Minibinder design against a Streptomyces ATP-binding protein

The binder covered a face of this Streptomyces ATP-binding protein made mostly of beta strands, with loops at its edges. The starting design was a 77-residue minibinder that laid its second and third helices across those strands. All structures and outcomes here were computed, and none was measured in an experiment.

Target sequence: MDTAIASTARPRTVHHLLPSGPRAAGEARRSAARTLALHPVRCPQETACDILLIASELATNAVRHALPPYALTISLDRGRAGICVSDGSLSLPRRGDGHGPDATRGRGLQIVRALGADLFVSRSPRGKQVIAVITWRDP

Starting binder sequence: PVYFEGVSREEFRRLAADVLELLKRASPEERREIAEEFRSLVRELRRQTPNASEREVLGQLLFVFYQLLYLKLYARR

Computed backbone of the complex, before any changes:
């Protein structure tokens, strides 16, 4: 327990593959909880709960609307956290990926924004990354 | 608590150094892609945080940029 967690205040990045299907959200939440527990980031409890919820919602969104493989990446810094879920959706929307109501199924993303997070989407030939950044005042 | 503007000056320098180190490992094609993603990220960040200070915008920019670079280079290397 004494190795890496107390050594620095700079961002720490943790990367985990997520399972397909319904277990992804729980695994994302558990990974976020472990990351927060291991890094000495002073974070209000409400913000910590928000980070866990964001991880769960982004993972749910990816599994429901995107193609595998899925991964969670969390970066922690003083006063901010980046929660990223990546997927294997080849990115350029052509006909068929935005078909019907599932193209606008951003209920999880709306919840993430309502928690005060900034959302960024990055696309590449390798897949899509959805990044939520939440900030708080460092006491 | 005057450090609420993003990152402290020391943390900014460390983050910038990490970004520069990652960029040295990128191929010329990767650097071009990264530059395009960076410009898009800057526009999006400014649009979402119009009232943020210049230092806060830069700190947030470097933070998100570092995360994207980590993902791009980690996924293959």
């Amino acid at each position: 327990m004494d190795t890496a967690i107390a050594s620095t205040a700079r961002p720490r990045t943790v990367h985990h593959l997520l399972p397909s299907g319904p277990r992804a959200a729980g695994e994302a939440r558990r990974s976020a909880a472990r990351t927060l527990a291991l890094h000495p980031v002073r974070c209000p409890q409400e913000t910590a709960c928000d980070i866990l919820l964001i991880a769960s919602e982004l993972a749910t969104n990816a599994v429901r609307h995107a193609l595998p493989p899925y991964a969670l990446t969390i970066s922690l810094d003083r006063g901010r956290a980046g929660i990223c879920v990546s997927d294997g959706s080849l990115s350029l929307p052509r006909r068929g990926d935005g078909h019907g109501p599932d193209a606008t199924r951003g209920r999880g993303l709306q919840i993430v924004r309502a928690l005060g997070a900034d959302l960024f989407v990055s696309r590449s030939p390798r897949g899509k990354q959805v990044i939520a950044v939440i900030t708080w005042r460092d006491p | 608590p005057v450090y609420f503007e993003g990152v402290s000056r020391e943390e900014f320098r460390r983050l910038a150094a990490d970004v520069l180190e990652l960029l040295k490992r990128a191929s010329p094609e990767e650097r071009r892609e990264i530059a395009e993603e960076f410009r898009s990220l800057v526009r999006e960040l400014r649009r979402q945080t119009p009232n943020a200070s210049e230092r806060e915008v830069l700190g947030q920019l470097l933070f998100v940029f570092y995360q994207l670079l980590y993902l791009k280079l980690y996924a293959r290397r």

Each design made one substitution in the baseline, meaning the best binder so far.

The first design was Gln48Trp in binder helix 2, where the glutamine had hydrogen-bonded to the backbone of target Leu119. It ranked worse than the baseline. The variant could not be placed reliably on the target, perhaps because the indole was too bulky for this site.

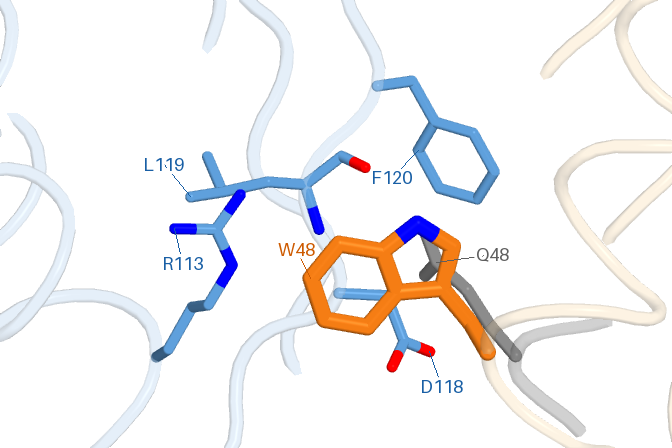
Gln48Trp laid onto the earlier pose near target Asp118, Leu119 and Phe120, with the old side chain gray, the new one orange and target residues blue. These views use one predicted model apiece and draw its polar contacts as dashes; the text goes by what most predictions agree on, which may be fewer bonds.

Glu44Gln, also in helix 2, replaced a glutamate that only grazed target Phe120. This was a far better predicted binder and became the baseline. Gln44 packed against Phe120 and hydrogen-bonded to the target's Val121 backbone, while binder Glu37 gained a bond to target Ser122. An amide can donate a hydrogen bond where a carboxylate cannot, and is easier to bury, which probably suited this strand.

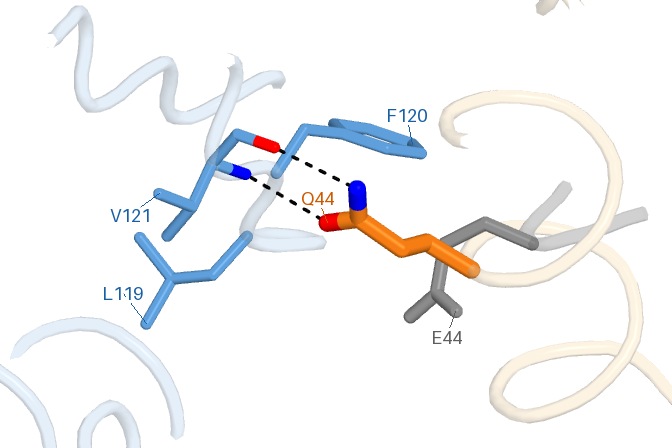
Glu44Gln with target Leu119, Phe120 and Val121.

In helix 3, Tyr66Asp replaced a ring that rested on target Pro11. The substitution was computed to be highly unfavorable. No dependable pose emerged, and a plausible cause was the short, charged side chain facing a nonpolar proline.

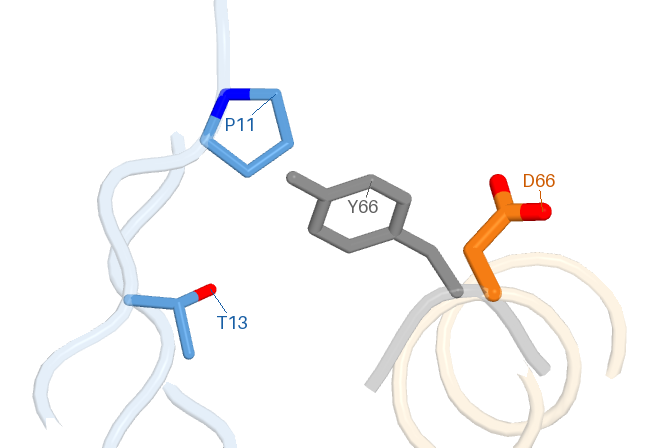
Tyr66Asp with target Pro11 and Thr13.

Leu68Ser shortened a helix 3 residue that had brushed target Ser122 and Gln129. It ranked about level with the baseline and was not kept. The pose shifted and the backbone of Ser68 bonded to Gln129, suggesting that the leucine was dispensable.

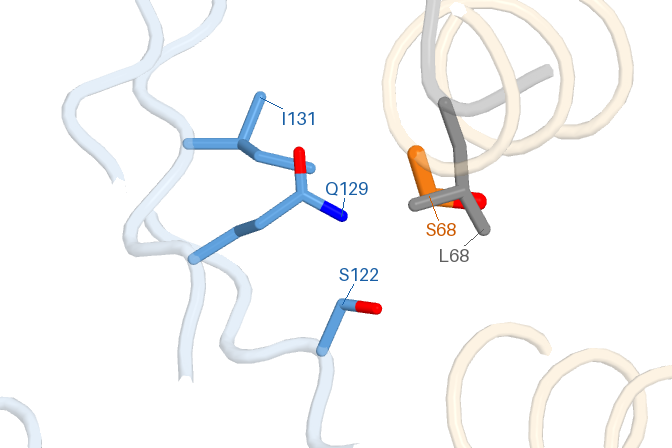
Leu68Ser with target Ser122, Gln129 and Ile131.

Further along helix 3, Leu71Asp changed a leucine that lay against target Gln129. The design ranked better, and Asp71 was carried forward. The aspartate hydrogen-bonded to target Thr73, Ser86 and Gln129 and packed on Cys84. Those hydroxyl and amide groups likely made better partners for a carboxylate than for a hydrocarbon.

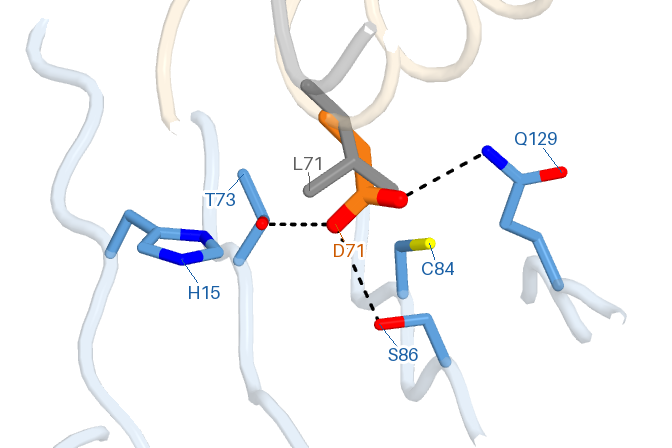
Leu71Asp with target Thr73, Cys84, Ser86 and Gln129.

Gln60Leu removed a helix 3 amide that bonded to target Arg80 and Asp118 and touched Val133. Predicted binding was essentially unchanged, so the glutamine stayed. Leucine kept only the Val133 contact, implying that the hydrogen bonds added little net benefit.

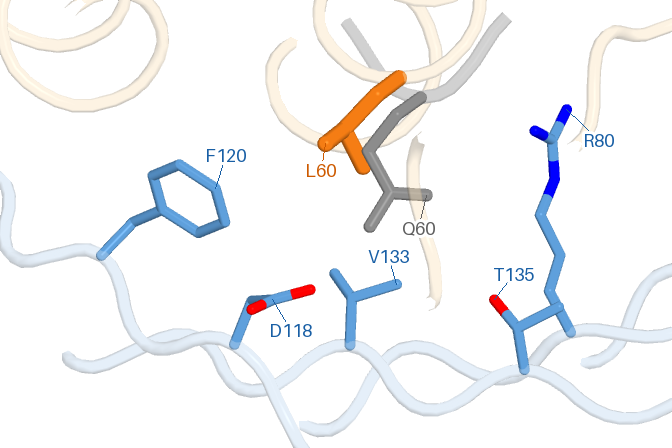
Gln60Leu with target Arg80, Asp118 and Val133.

Tyr66Leu altered the binder's tyrosine, which in this baseline hydrogen-bonded to target Thr13. The result was computed to be neutral and was set aside. The pose moved and Leu66 made no lasting contact, so neither the ring nor its hydroxyl appeared essential.

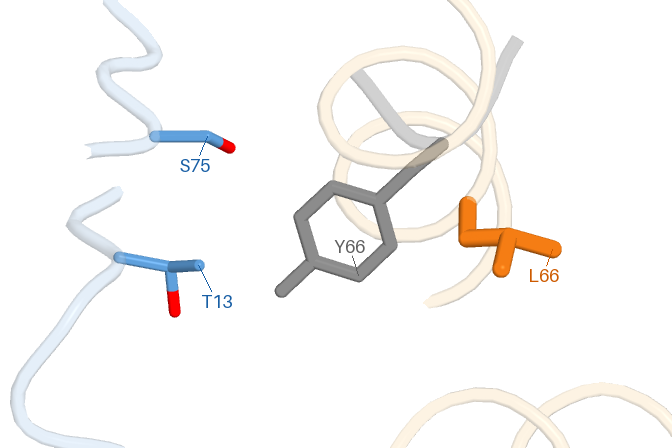
Tyr66Leu with target Thr13 and Ser75.

In helix 1, Glu10Asn changed a residue with no consistent target contact. The design ranked about the same and was not adopted. The asparagine found no partner either.

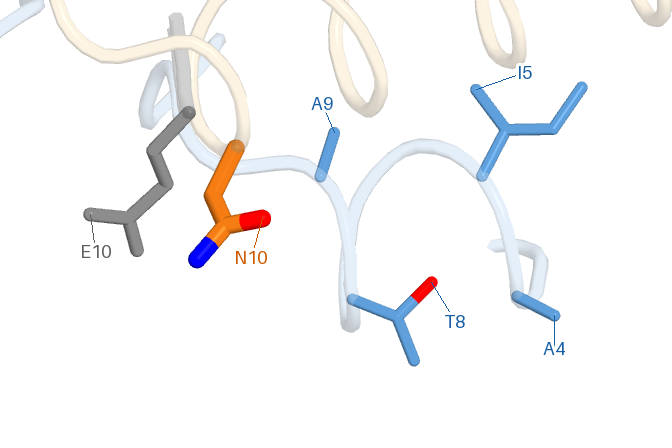
Glu10Asn with target Ala4, Ile5, Thr8 and Ala9.

Tyr66Phe removed just the hydroxyl from the binder residue that bonded to target Thr13. It was neither a better nor a poorer predicted binder, and tyrosine remained. The ring settled on target Pro11. Taken with the leucine and aspartate results, this suggested that the position tolerated various large, uncharged side chains.

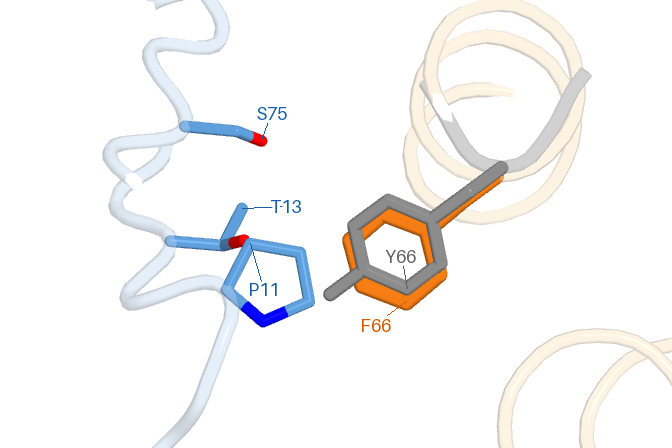
Tyr66Phe with target Pro11, Thr13 and Ser75.

Glu10Lys reversed the charge of the helix 1 glutamate that had no regular partner on the target. The ranking hardly moved, and the baseline stood. Lysine also stayed out of contact, so charge here seemed unimportant.

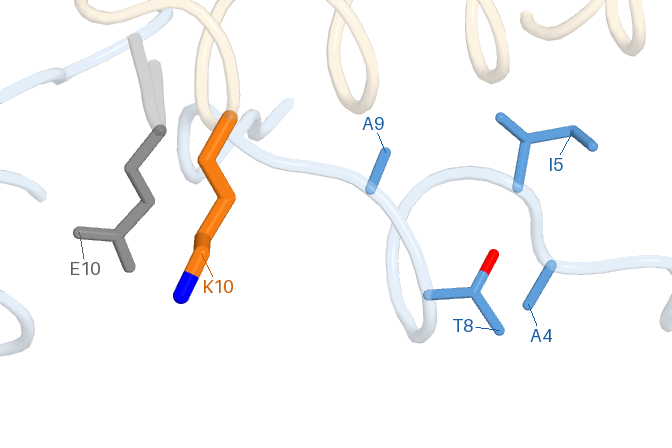
Glu10Lys with target Ala4, Ile5, Thr8 and Ala9.

Phe63Leu replaced a helix 3 ring that lay across target Ser75, Arg80, Ala81, Gly82 and Val133. This design ranked far worse. Leucine reached only Arg80, and binder Gln60 lost its bond to that arginine. The small alanine and glycine probably left a shallow hollow that a flat ring covered and a branched chain could not.

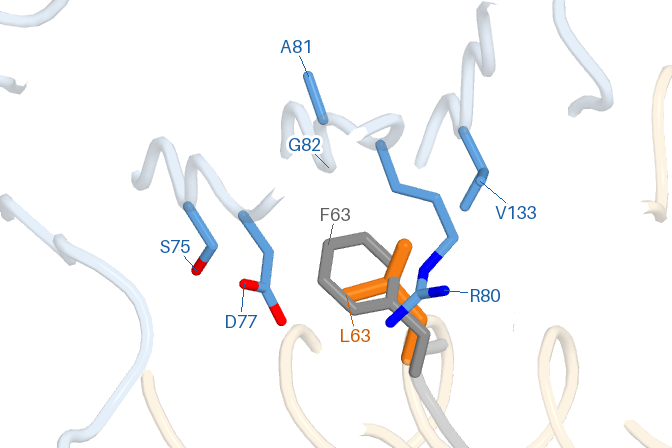
Phe63Leu with target Ser75, Arg80, Ala81, Gly82 and Val133.

Gln48Phe put a ring in place of the helix 2 amide that bonded to the target's Leu119 backbone. It was a much poorer predicted binder. The binder changed pose, bringing Phe48 onto target Ser75 and Gly82, and binder Gln60 and Gln67 lost their bonds to target Arg80 and Ser75. As with tryptophan, an aromatic group apparently did not fit the original site.

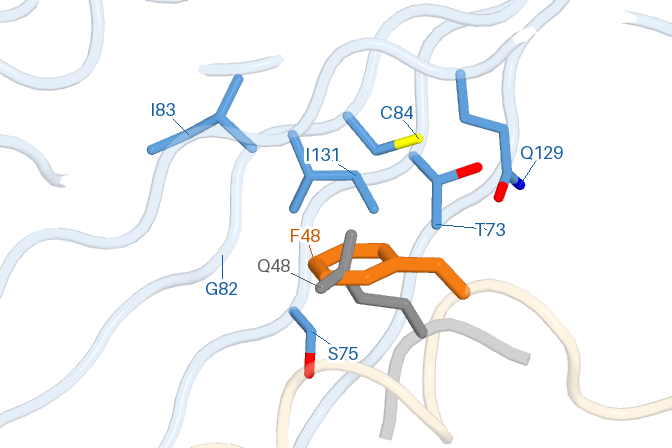
Gln48Phe with target Ser75, Gly82 and Cys84, the old binder laid onto the new pose.

Gln67Ile changed a helix 3 glutamine that bonded to target Ser75 and the Thr73 backbone and touched Gly82, Cys84 and Ile131. The substitution was computed to be favorable and joined the baseline. Ile67 packed on Ser75 and Gly82, while binder Val64 and Leu68 came onto target Ile131. A compact nonpolar residue may have let the helix seat more snugly, outweighing the lost hydrogen bonds.

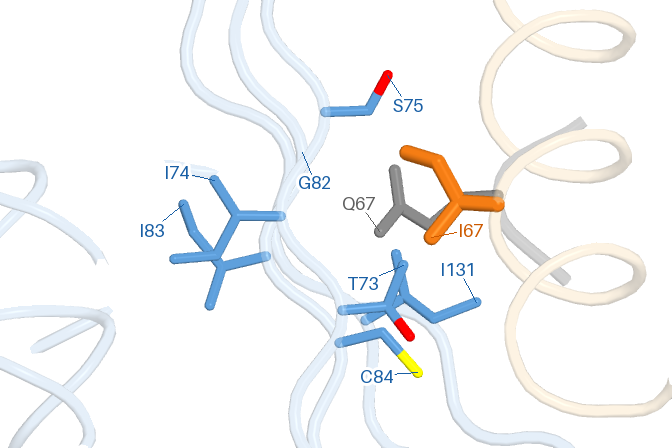
Gln67Ile with target Thr73, Ser75, Gly82, Cys84 and Ile131.

Ser40Asn enlarged a helix 2 residue that scarcely reached target Val121. It ranked on a par with the baseline and was dropped. Asn40 held no contact, as might be expected at the rim of the interface.

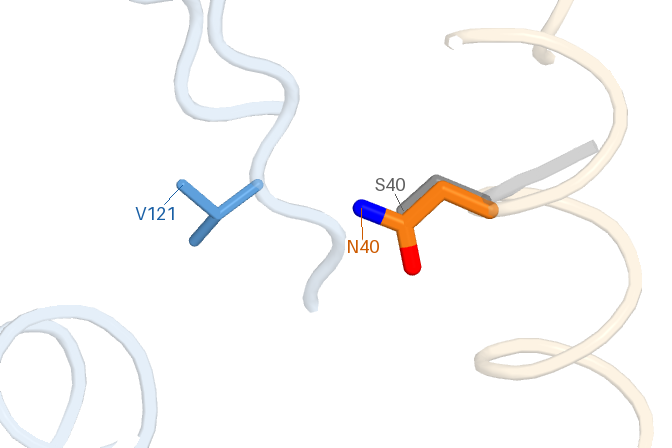
Ser40Asn with target Val121.

Glu10Ala trimmed the binder's glutamate in helix 1, still without a stable target contact. The effect was computed to be neutral, so glutamate was retained. Alanine likewise engaged nothing.

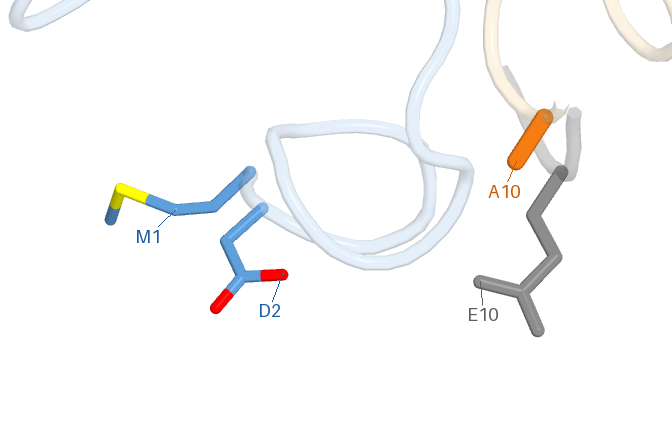
Glu10Ala with target Met1 and Asp2.

Gln44Val replaced the binder glutamine that packed on target Phe120 and bonded to the Val121 backbone. The valine design was a poorer predicted binder. It kept the packing but lost the hydrogen bond. Since glutamate had also ranked below glutamine, the amide's bond probably mattered beyond the mere removal of a charge.

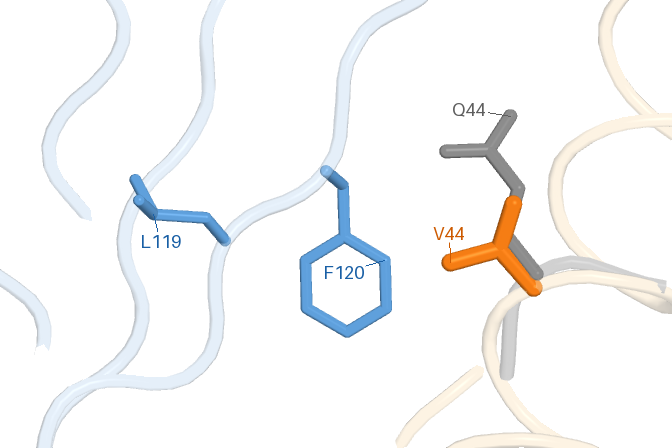
Gln44Val with target Leu119 and Phe120, the old binder laid onto the new pose.

Phe63Asn put a small amide where the binder's ring covered target Ser75, Asp77, Arg80, Ala81, Gly82 and Val133. It ranked worse. The pose shifted, and Asn63 engaged only Ser75, bonding to its side chain and backbone. Those bonds apparently could not replace the ring's broad coverage, though the contacts did not explain why leucine had cost more.

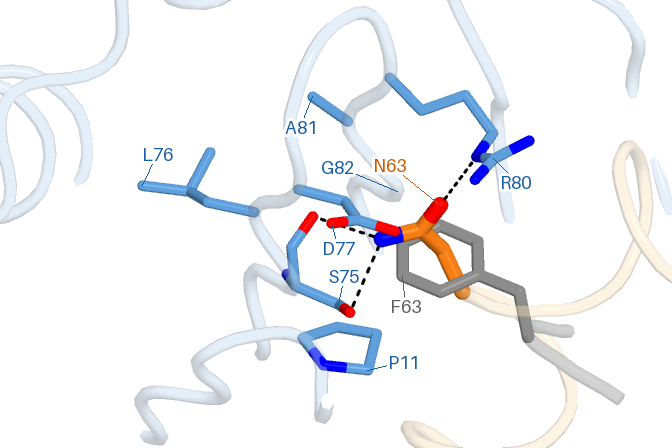
Phe63Asn with target Ser75, Asp77, Arg80, Ala81 and Gly82.

Ser8Phe changed a binder loop residue that had no persistent target contact. Predicted binding stayed about the same, and serine was kept. The ring found nothing to pack against.

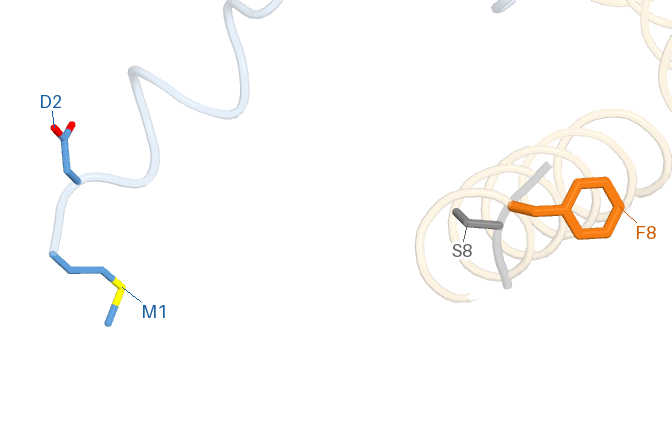
Ser8Phe with target Met1 and Asp2.

Gln48Ile exchanged the binder glutamine bonded to the target's Leu119 backbone for a branched hydrocarbon. It ranked about equal to the baseline, which stayed in place. Ile48 packed on target Asp118 and Phe120, perhaps offsetting the lost bond. The trouble with tryptophan and phenylalanine therefore seemed to lie in their size and shape.

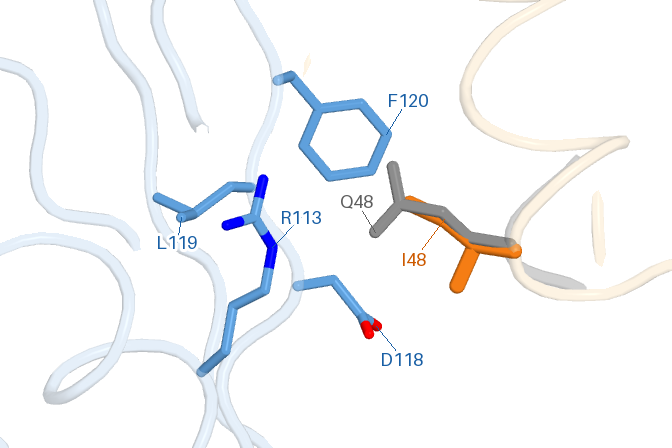
Gln48Ile with target Asp118, Leu119 and Phe120.

The best design overall combined Glu44Gln, Leu71Asp and Gln67Ile. It ranked far better than the starting binder, and its interface was predicted with confidence.

Final binder sequence: PVYFEGVSREEFRRLAADVLELLKRASPEERREIAEEFRSLVRQLRRQTPNASEREVLGQLLFVFYILLYDKLYARR

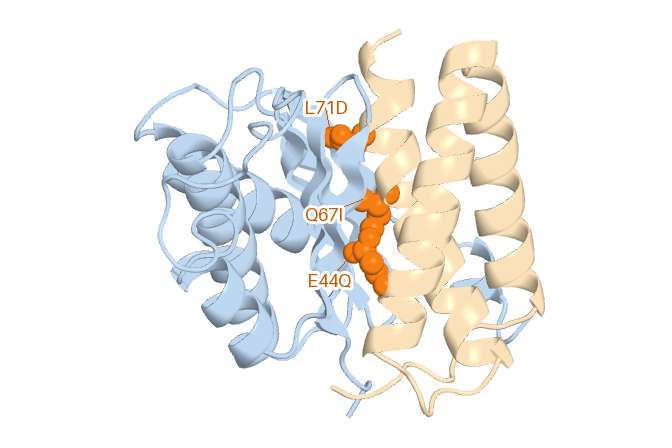
The final complex, with the target pale blue, the binder pale orange and side chains that differ from the start as orange spheres.

On this target, the predictions favored nonpolar cover for the middle of the sheet, with polar groups placed where partners awaited them. Binder position 63 called for a broad ring over target Ala81, Gly82 and Val133, with a compact hydrophobe beside it at 67. Position 44 did best with a neutral amide reaching the target's Val121 backbone, and 71 with an aspartate among target Thr73, Ser86 and Gln129. Binder Leu41, Leu45 and Val64 packed around target Phe120, and Glu29 and Glu33 paired with target Arg126, although these were never varied.

Binder position 48 accepted glutamine or isoleucine, and 66 accepted tyrosine, phenylalanine or leucine. Positions 8, 10, 40, 60 and 68 were indifferent to the substitutions tried. The predictions argued against aromatic residues at 48, aspartate at 66, glutamate or valine at 44, and smaller replacements for the ring at 63.